Student: The target is a HAD family phosphatase from a Candidatus Bathyarchaeota archaeon.

Target sequence: MSLKRVKAVIFDFDGTLVDTVRPLAEAWARAASMLGISIKPDEIEKYVGLAGPEISLKITGGDEAKAAELRRLKDQVYESEYVPRMRLFDDVKSSLSLLRNNGIKTGVASSQTSRRLKQYLLNLGILNMFDVLVGSDVVARRKPEPDVFLKAAELLRVKPEECFAIGDTCFDYESASKAGMRFILVSRRGNKCDGAEFIVGSLSEAVSIVIANSSNLKDSP

Starting minibinder: MTEEEFKKEIEKIMEELKEVGNPDAVVYARYTVEDEDGEEHELLVFIEYDREEGKFTNVKVLEV

A model of the two together, with the target as the first chain:
């Protein structure tokens, strides 16, 4: 019998668990200004969800030397000015607790590097609420390629079709779709992704969908 | 999982990190491991690989 119970949820980090889309966009814009590049945070927000190398090349128009310098400056600005005020969305802890109480494993698959991701989750007091974490630097290909989601499922020892992925960008949707996972878009800024199965306004809503879809009337072994 | 399966999983992760990890790459994973007496232990695994030095700089297994 090929009935699939939902066994895991794999979350994006920035914009999904933490309210960092605008802070990241502002840090990039400020760093760009230091290099004489005028770009508004609103334009950069469209790229948040990609890894730093991709974002920096988009901002510098493909100038690799400037992109490298921009990344260093952005990291300095972000770490000193924005990370101390990093905060979880209000419904994160309760959502994670509800998943655990329903026997559903959890992981994080992020465009952040694994070291930064670990440190942020630790400082936010939620590292121990996850079973796995995967940063962009432990896989060959970055979002929107499926690699981070596939690695998270592998470490969780679950099949992709037994997972929901939850993210706030179309990069996450593309990545999860390529991984063969069901996807829920948490549209915190009103964004939409053509073809997304579920679009909600909060993690509370997303987790309710996961639980409703994990309670299949057919038995699991 | 059994202790033997856990050891094999850790070896697999370490081999994969050698191939694709950045100099400071980290793997974090939680496993439930059953010992020979059937008792379950919840183990938190933290593995760091330094590609520049070509070696693992941190391999921790903590019972939670």
């Amino acid at each position: 019998m090929s009935l699939k119970r939902v066994k895991a949820v794999i979350f994006d980090f920035d914009g999904t668990l933490v309210d960092t889309v605008r802070p990241l966009a502002e840090a990039w814009a400020r760093a760009a200004s230091m290099l004489g590049i005028s770009i508004k945070p609103d334009e950069i927000e469209k790229y948040v969800g990609l890894a730093g190398p991709e974002i920096s090349l988009k901002i510098t128009g493909g100038d690799e030397a400037k992109a490298a310098e921009l990344r260093r400056l952005k990291d300095q600005v972000y770490e000193s000015e924005y990370v101390p005020r990093m905060r979880l969305f209000d419904d994160v802890k309760s959502s994670l607790s509800l998943l655990r109480n329903n026997g559903i494993k959890t992981g994080v698959a992020s465009s952040q590097t694994s070291r930064r991701l670990k440190q942020y989750l630790l400082n936010l007091g939620i590292l121990n609420m996850f079973d796995v974490l995967v940063g962009s630097d432990v896989v060959a290909r970055r979002k929107p390629e499926p690699d981070v989601f596939l690695k998270a499922a592998e470490l969780l020892r679950v099949k992709p079709e037994e997972c929901f992925a939850i993210g706030d960008t179309c990069f996450d949707y593309e990545s999860a779709s390529k991984a063969g996972m069901r996807f829920i878009l948490v549209s915190r800024r009103g964004n939409k992704c053509d073809g997304a199965e579920f679009i909600v306004g909060s993690l509370s809503e997303a987790v309710s969908i996961v639980i409703a879809n994990s309670s299949n009337l057919k038995d699991s072994p | 999982m059994t202790e033997e399966e856990f050891k094999k999983e850790i070896e697999k992760i370490m081999e994969e990190l050698k191939e694709v990890g950045n100099p400071d790459a980290v793997v974090y994973a939680r496993y439930t491991v059953e010992d020979e007496d059937g008792e379950e232990h919840e183990l938190l695994v933290f593995i760091e690989y330094d590609r520049e030095e070509g070696k693992f700089t941190n391999v921790k297994v903590l019972e939670v």

Tutor: Every structure and outcome here is computed, so the rankings reflect predictions rather than measured affinities.

Student: What does K12T+N22H do?

Tutor: It scores below the starting design, which remains the current lead. K12, in the binder's first helix, forms a salt bridge with target E154 that neutral threonine cannot replace. In the following loop, H22 still rests against target D137, but trades N22's backbone hydrogen bond with that residue for a bond to the backbone of target S136. Binder D24 also loses its packing against target R115. Either substitution could be responsible.

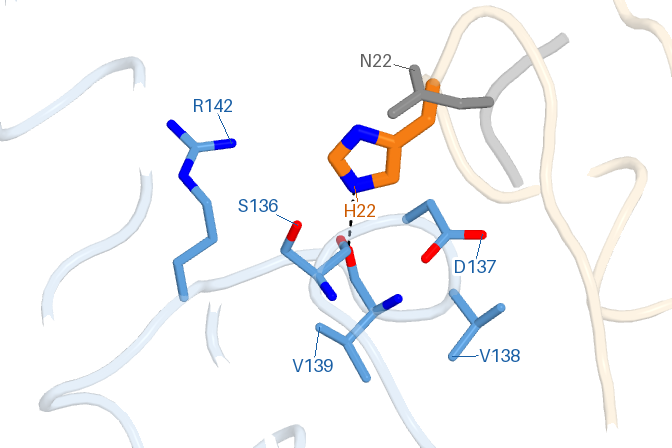
N22H near target S136, D137, V138, V139 and R142, with the old side chain gray, the new one orange and target residues blue. Dashes in these pictures mark polar contacts in a single prediction; the text counts only contacts that most of the models share.

Student: What about Y28V, in the binder's first strand?

Tutor: That variant scores below the current lead. Y28 pairs backbone to backbone with target L133, lays its ring against L127, V132 and L133, and hydrogen-bonds to the backbones of L127 and F130. Valine keeps only the pairing and packing with L133. It suits a strand, but seems too short to cover this hydrophobic patch and has no hydroxyl to offer.

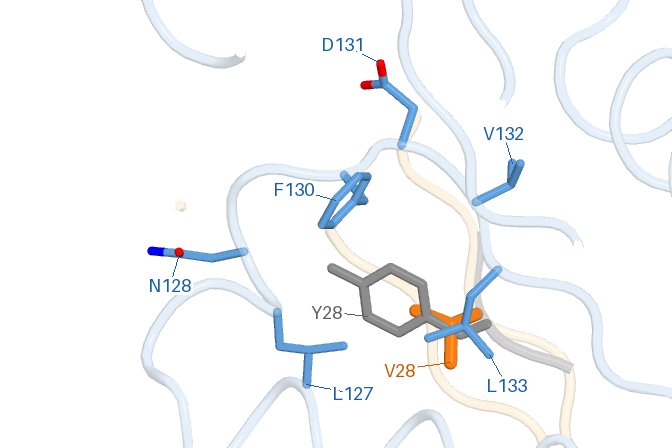
Y28V beside target L127, N128, F130, D131, V132 and L133.

Student: And E48L, in the second strand?

Tutor: It also scores below the current lead. Binder E48 makes a salt bridge with target R115, whereas leucine only grazes that arginine, and binder V26 stops packing against it too. The likely cost is leaving a positive charge without its acidic partner.

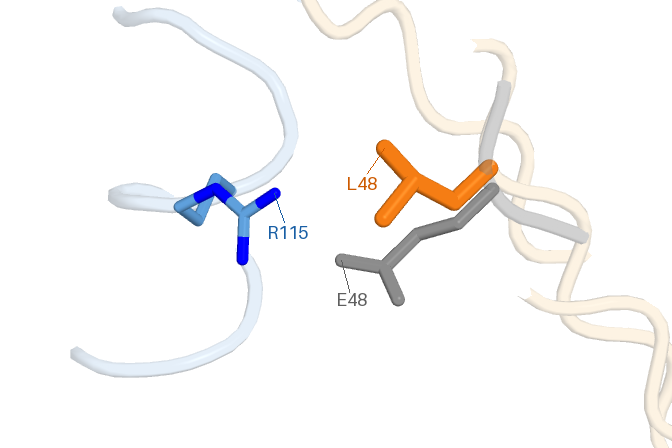
E48L with target R115.

Student: How does Y28I fare?

Tutor: The score falls below the current lead's. Isoleucine keeps the backbone pairing with target L133 and packs against L133 and K118. Like valine, though, it gives up tyrosine's side-chain hydrogen bonds and its contacts with L127 and V132. This suggests that a hydrophobic, strand-friendly residue is not enough here.

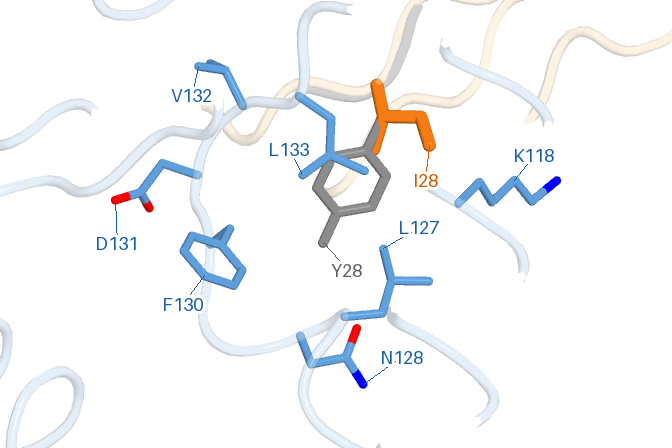
Y28I among target K118, L127, N128, F130, D131, V132 and L133.

Student: What happens with P23S+Y31F?

Tutor: This variant scores above the current lead and takes its place. Binder position 23, in the loop before the first strand, has no steady target contact as proline or serine. In that strand, F31 lies against target R157 just as Y31 does. The only new interaction puts binder E9 near the like charge of target E154, so the contacts do not explain the gain.

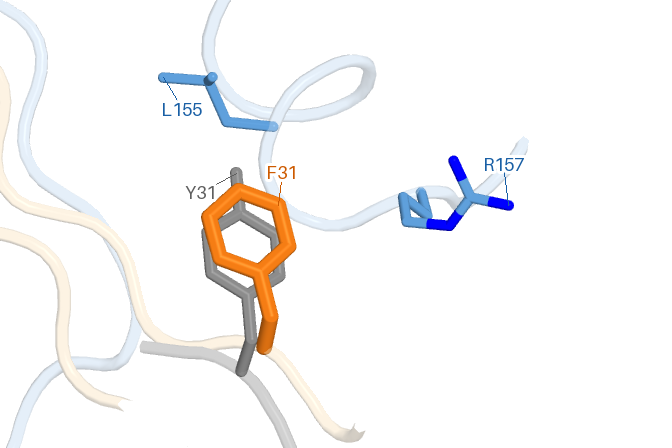
Y31F next to target L155 and R157.

Student: What does E16D do in the first helix?

Tutor: It scores level with the current lead and is not kept. Both acids form a salt bridge with target K151 while sitting near the like charge of E154. Binder K12 now lies close to K151 as well, but the shorter acid appears to do the same job.

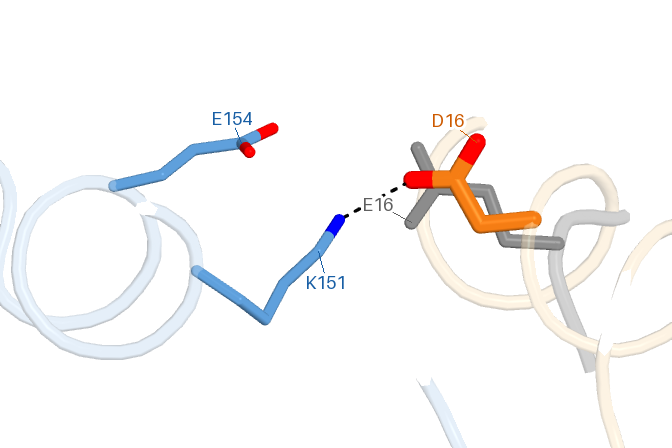
E16D with target K151 and E154.

Student: How about F31Y+D50S+E53K?

Tutor: It scores above the current lead, and all three substitutions carry forward. Binder position 31 returns to tyrosine, still against target R157. Position 50, in the second strand, and position 53, in a loop, make no steady target contact before or after. Elsewhere, binder Y28 regains its hydrogen bond to the backbone of target F130, binder F46 reaches target L127, and the unfavorable pairing of E9 with E154 disappears. Removing two acids and adding a lysine could act indirectly, but no single substitution can take the credit.

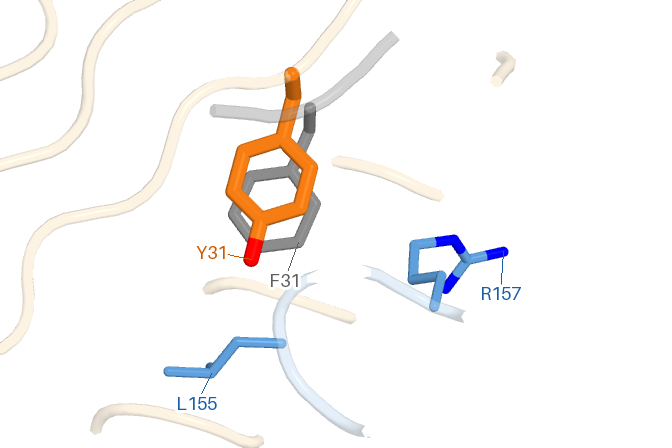
F31Y alongside target L155 and R157.

Student: What comes of D24L+V27K+Y28F?

Tutor: It scores far below the current lead. No reliable bound arrangement is predicted, so only the old contacts can guide us. Binder D24, in the loop, has a salt bridge with target R115 that leucine cannot make. V27, in the first strand, packs against target L155, so lysine would bring a charge to a hydrophobic contact. F28 lacks the hydroxyl that bonds to the target backbone. Any of these could contribute.

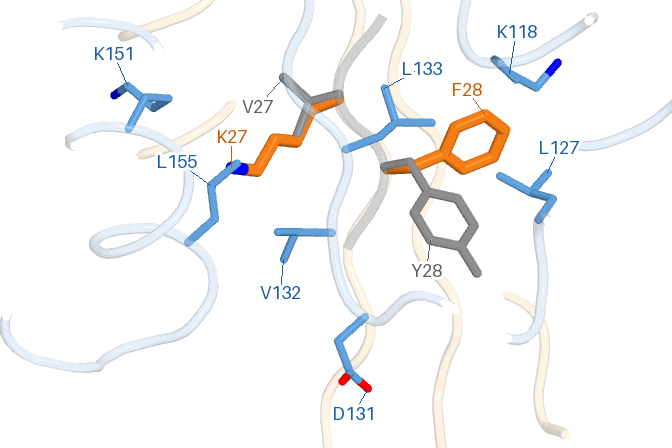
Y28F and V27K, with the variant overlaid on the earlier design's pose, near target K118, L127, D131, V132, L133, K151 and L155.

Student: And M1I+E9L+V27T?

Tutor: This one also lands far below the current lead, with a placement too uncertain to read new contacts from. In the current lead, the binder's terminal M1 packs against target R157, while E9, in the first helix, forms a salt bridge with it. The variant reshapes one partner and removes the other's charge, and also puts a polar threonine where V27 meets target L155. These are plausible costs, but their shares are unknown.

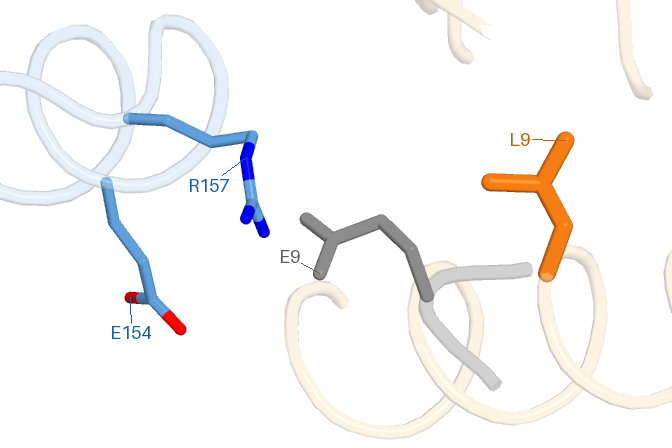
E9L near target E154 and R157, with the variant superimposed on the earlier design's pose.

Student: What is the result of N22K+R30K?

Tutor: It scores about even with the current lead, which stays. In the binder loop, K22 preserves the backbone hydrogen bond and packing with target D137, though it approaches positively charged R142. In the first strand, K30 retains the hydrogen bonds to the backbones of target N128 and D131. It loses arginine's salt bridge with D131, but also its closeness to the like charge of target R100. The charge effects may offset each other, or the preserved backbone bonds may simply matter more.

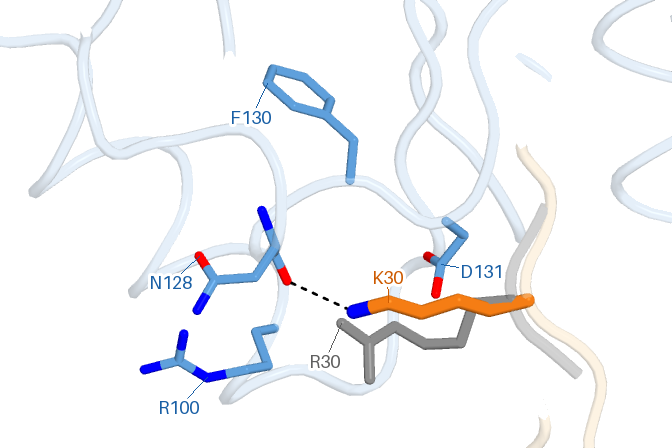
R30K with target R100, N128, F130 and D131.

Student: What about Y28F+Y31F+F46Y?

Tutor: The variant scores far below the current lead. Binder F28 still pairs with target L133 and packs against L127 and L133, but loses the hydroxyl's hydrogen bonds and the contacts with D131 and V132. F31 stays against target R157, and Y46, in the second strand, keeps target K118 but leaves L127. Binder E9 also loses its salt bridge with R157, and binder N22 lets go of target D137. Since Y31F appears in an earlier lead, I suspect the missing hydroxyl at 28, although F46Y or the combination could be responsible.

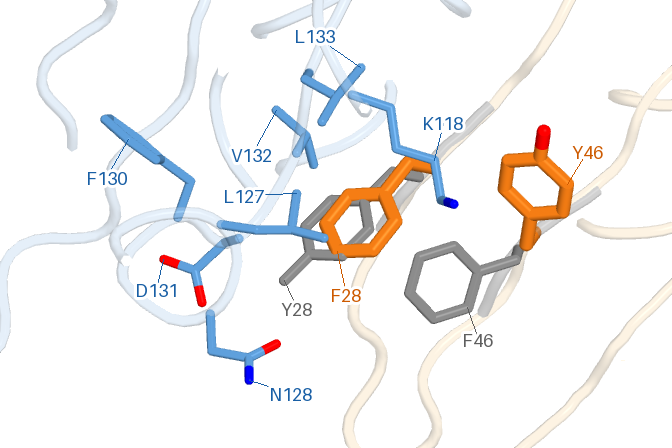
Y28F and F46Y near target K118, L127, N128, F130, D131, V132 and L133.

Student: How does V26L do, in the first strand?

Tutor: It scores above the current lead and replaces it. Leucine keeps valine's backbone hydrogen bond to target S114 and its packing against S114 and R115, then extends to K118. The longer side chain probably fits better against the hydrocarbon portions of those basic residues. Binder F46 loses target L127, but binder V20 picks up target A140, binder A25 meets target D137, and binder Y31 hydrogen-bonds to the backbone of target L155. Part of the gain may come from these shifts.

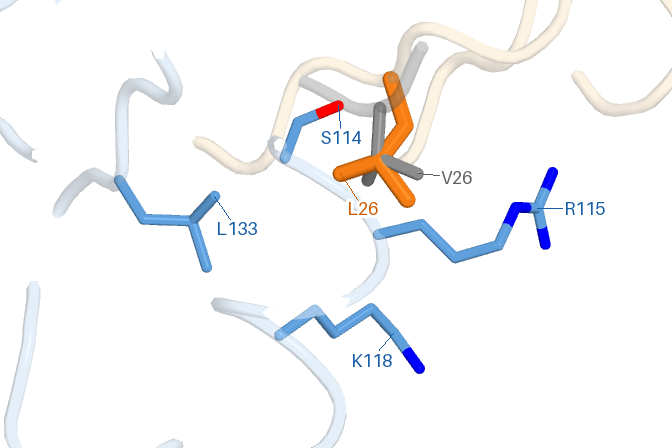
V26L beside target S114, R115, K118 and L133.

Student: What does V20A+Y28L+Y31H give?

Tutor: A score far below the current lead's, and no dependable model of the complex. Binder V20, in the first helix, packs against target V139 and A140, and alanine offers less to pack with. Leucine at 28 removes both ring and hydroxyl from the patch around target L127. Histidine at 31 may be too short to copy tyrosine's hydrogen bond to the backbone of target L155. The result fits the other Y28 replacements, but does not isolate that position.

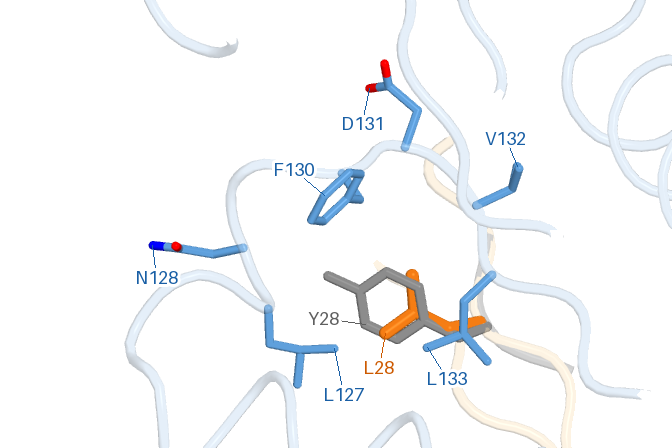
Y28L among target L127, N128, F130, D131, V132 and L133.

Student: And L17V, in the first helix?

Tutor: It scores much the same as the current lead and is not adopted. Binder L17 packs against target V138, whereas the shorter valine has no steady target contact. Binder V20 shifts from target A140 to V138, and binder L26 adds a backbone hydrogen bond to target D137. These may compensate for the loss, and for binder A25 and V27 slipping off their partners.

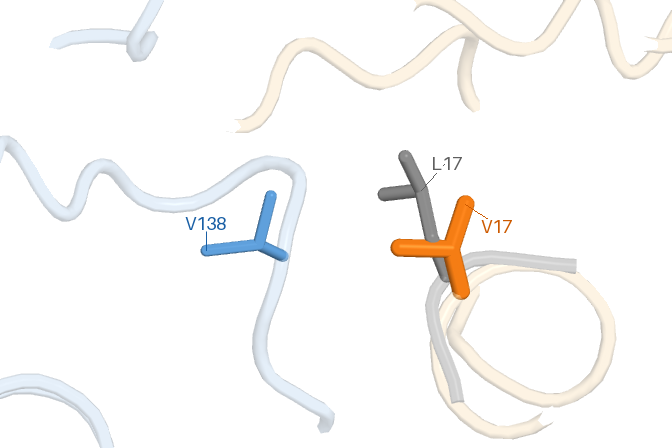
L17V with target V138.

Student: What happens with I13Y?

Tutor: It scores far below the current lead. I13, in the binder's first helix, packs against target L155. Tyrosine keeps that contact and adds packing and a hydrogen bond with target E154. However, binder M1, V20 and A25 lose their contacts with target R157, A140 and D137, respectively. The bulky ring may disturb how the helix sits, but L17V shares two of those losses without a penalty, so the contacts explain the drop only partly.

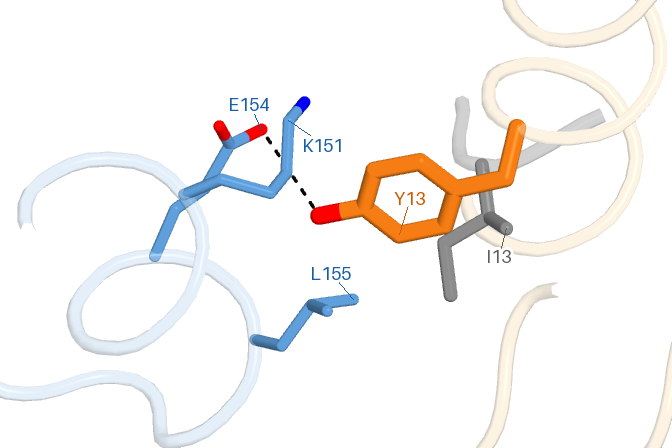
I13Y near target K151, E154 and L155.

Student: Which design comes out best overall?

Tutor: The V26L variant, which differs from the start by P23S+V26L+D50S+E53K. It scores far above the starting design, and its interface is predicted with confidence.

Final sequence: MTEEEFKKEIEKIMEELKEVGNSDALVYARYTVEDEDGEEHELLVFIEYSREKGKFTNVKVLEV

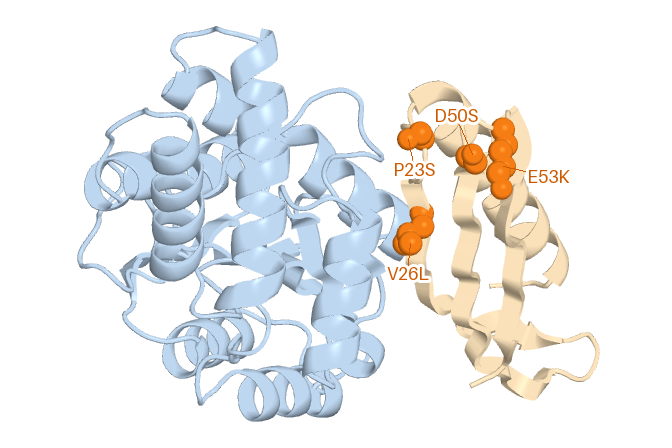
The whole final complex, with the target pale blue, the binder pale orange and side chains that differ from the start shown as orange spheres.

Student: So what does this target want from a binder?

Tutor: The predictions favor a binder strand that pairs with the target backbone at D131 and L133. On that strand, they favor tyrosine at 28, with its ring against target L127, V132 and L133 and its hydroxyl bonded to the backbone. Leucine is preferred over valine at 26, against target S114, R115 and K118, and position 31 accepts either tyrosine or phenylalanine against target R157.

Around the strand, they favor an acid at binder position 48 for target R115 and a compact hydrophobic residue at 13 for target L155. Binder E9, K12, V20, D24 and V27 also look worth keeping, though each changes only alongside other substitutions. There appears to be more freedom at 16, 17, 22 and 30.

The main things the predictions disfavor are replacing Y28 with an aliphatic residue, removing the charge at 48, and putting a bulky ring at 13, even one that adds a hydrogen bond.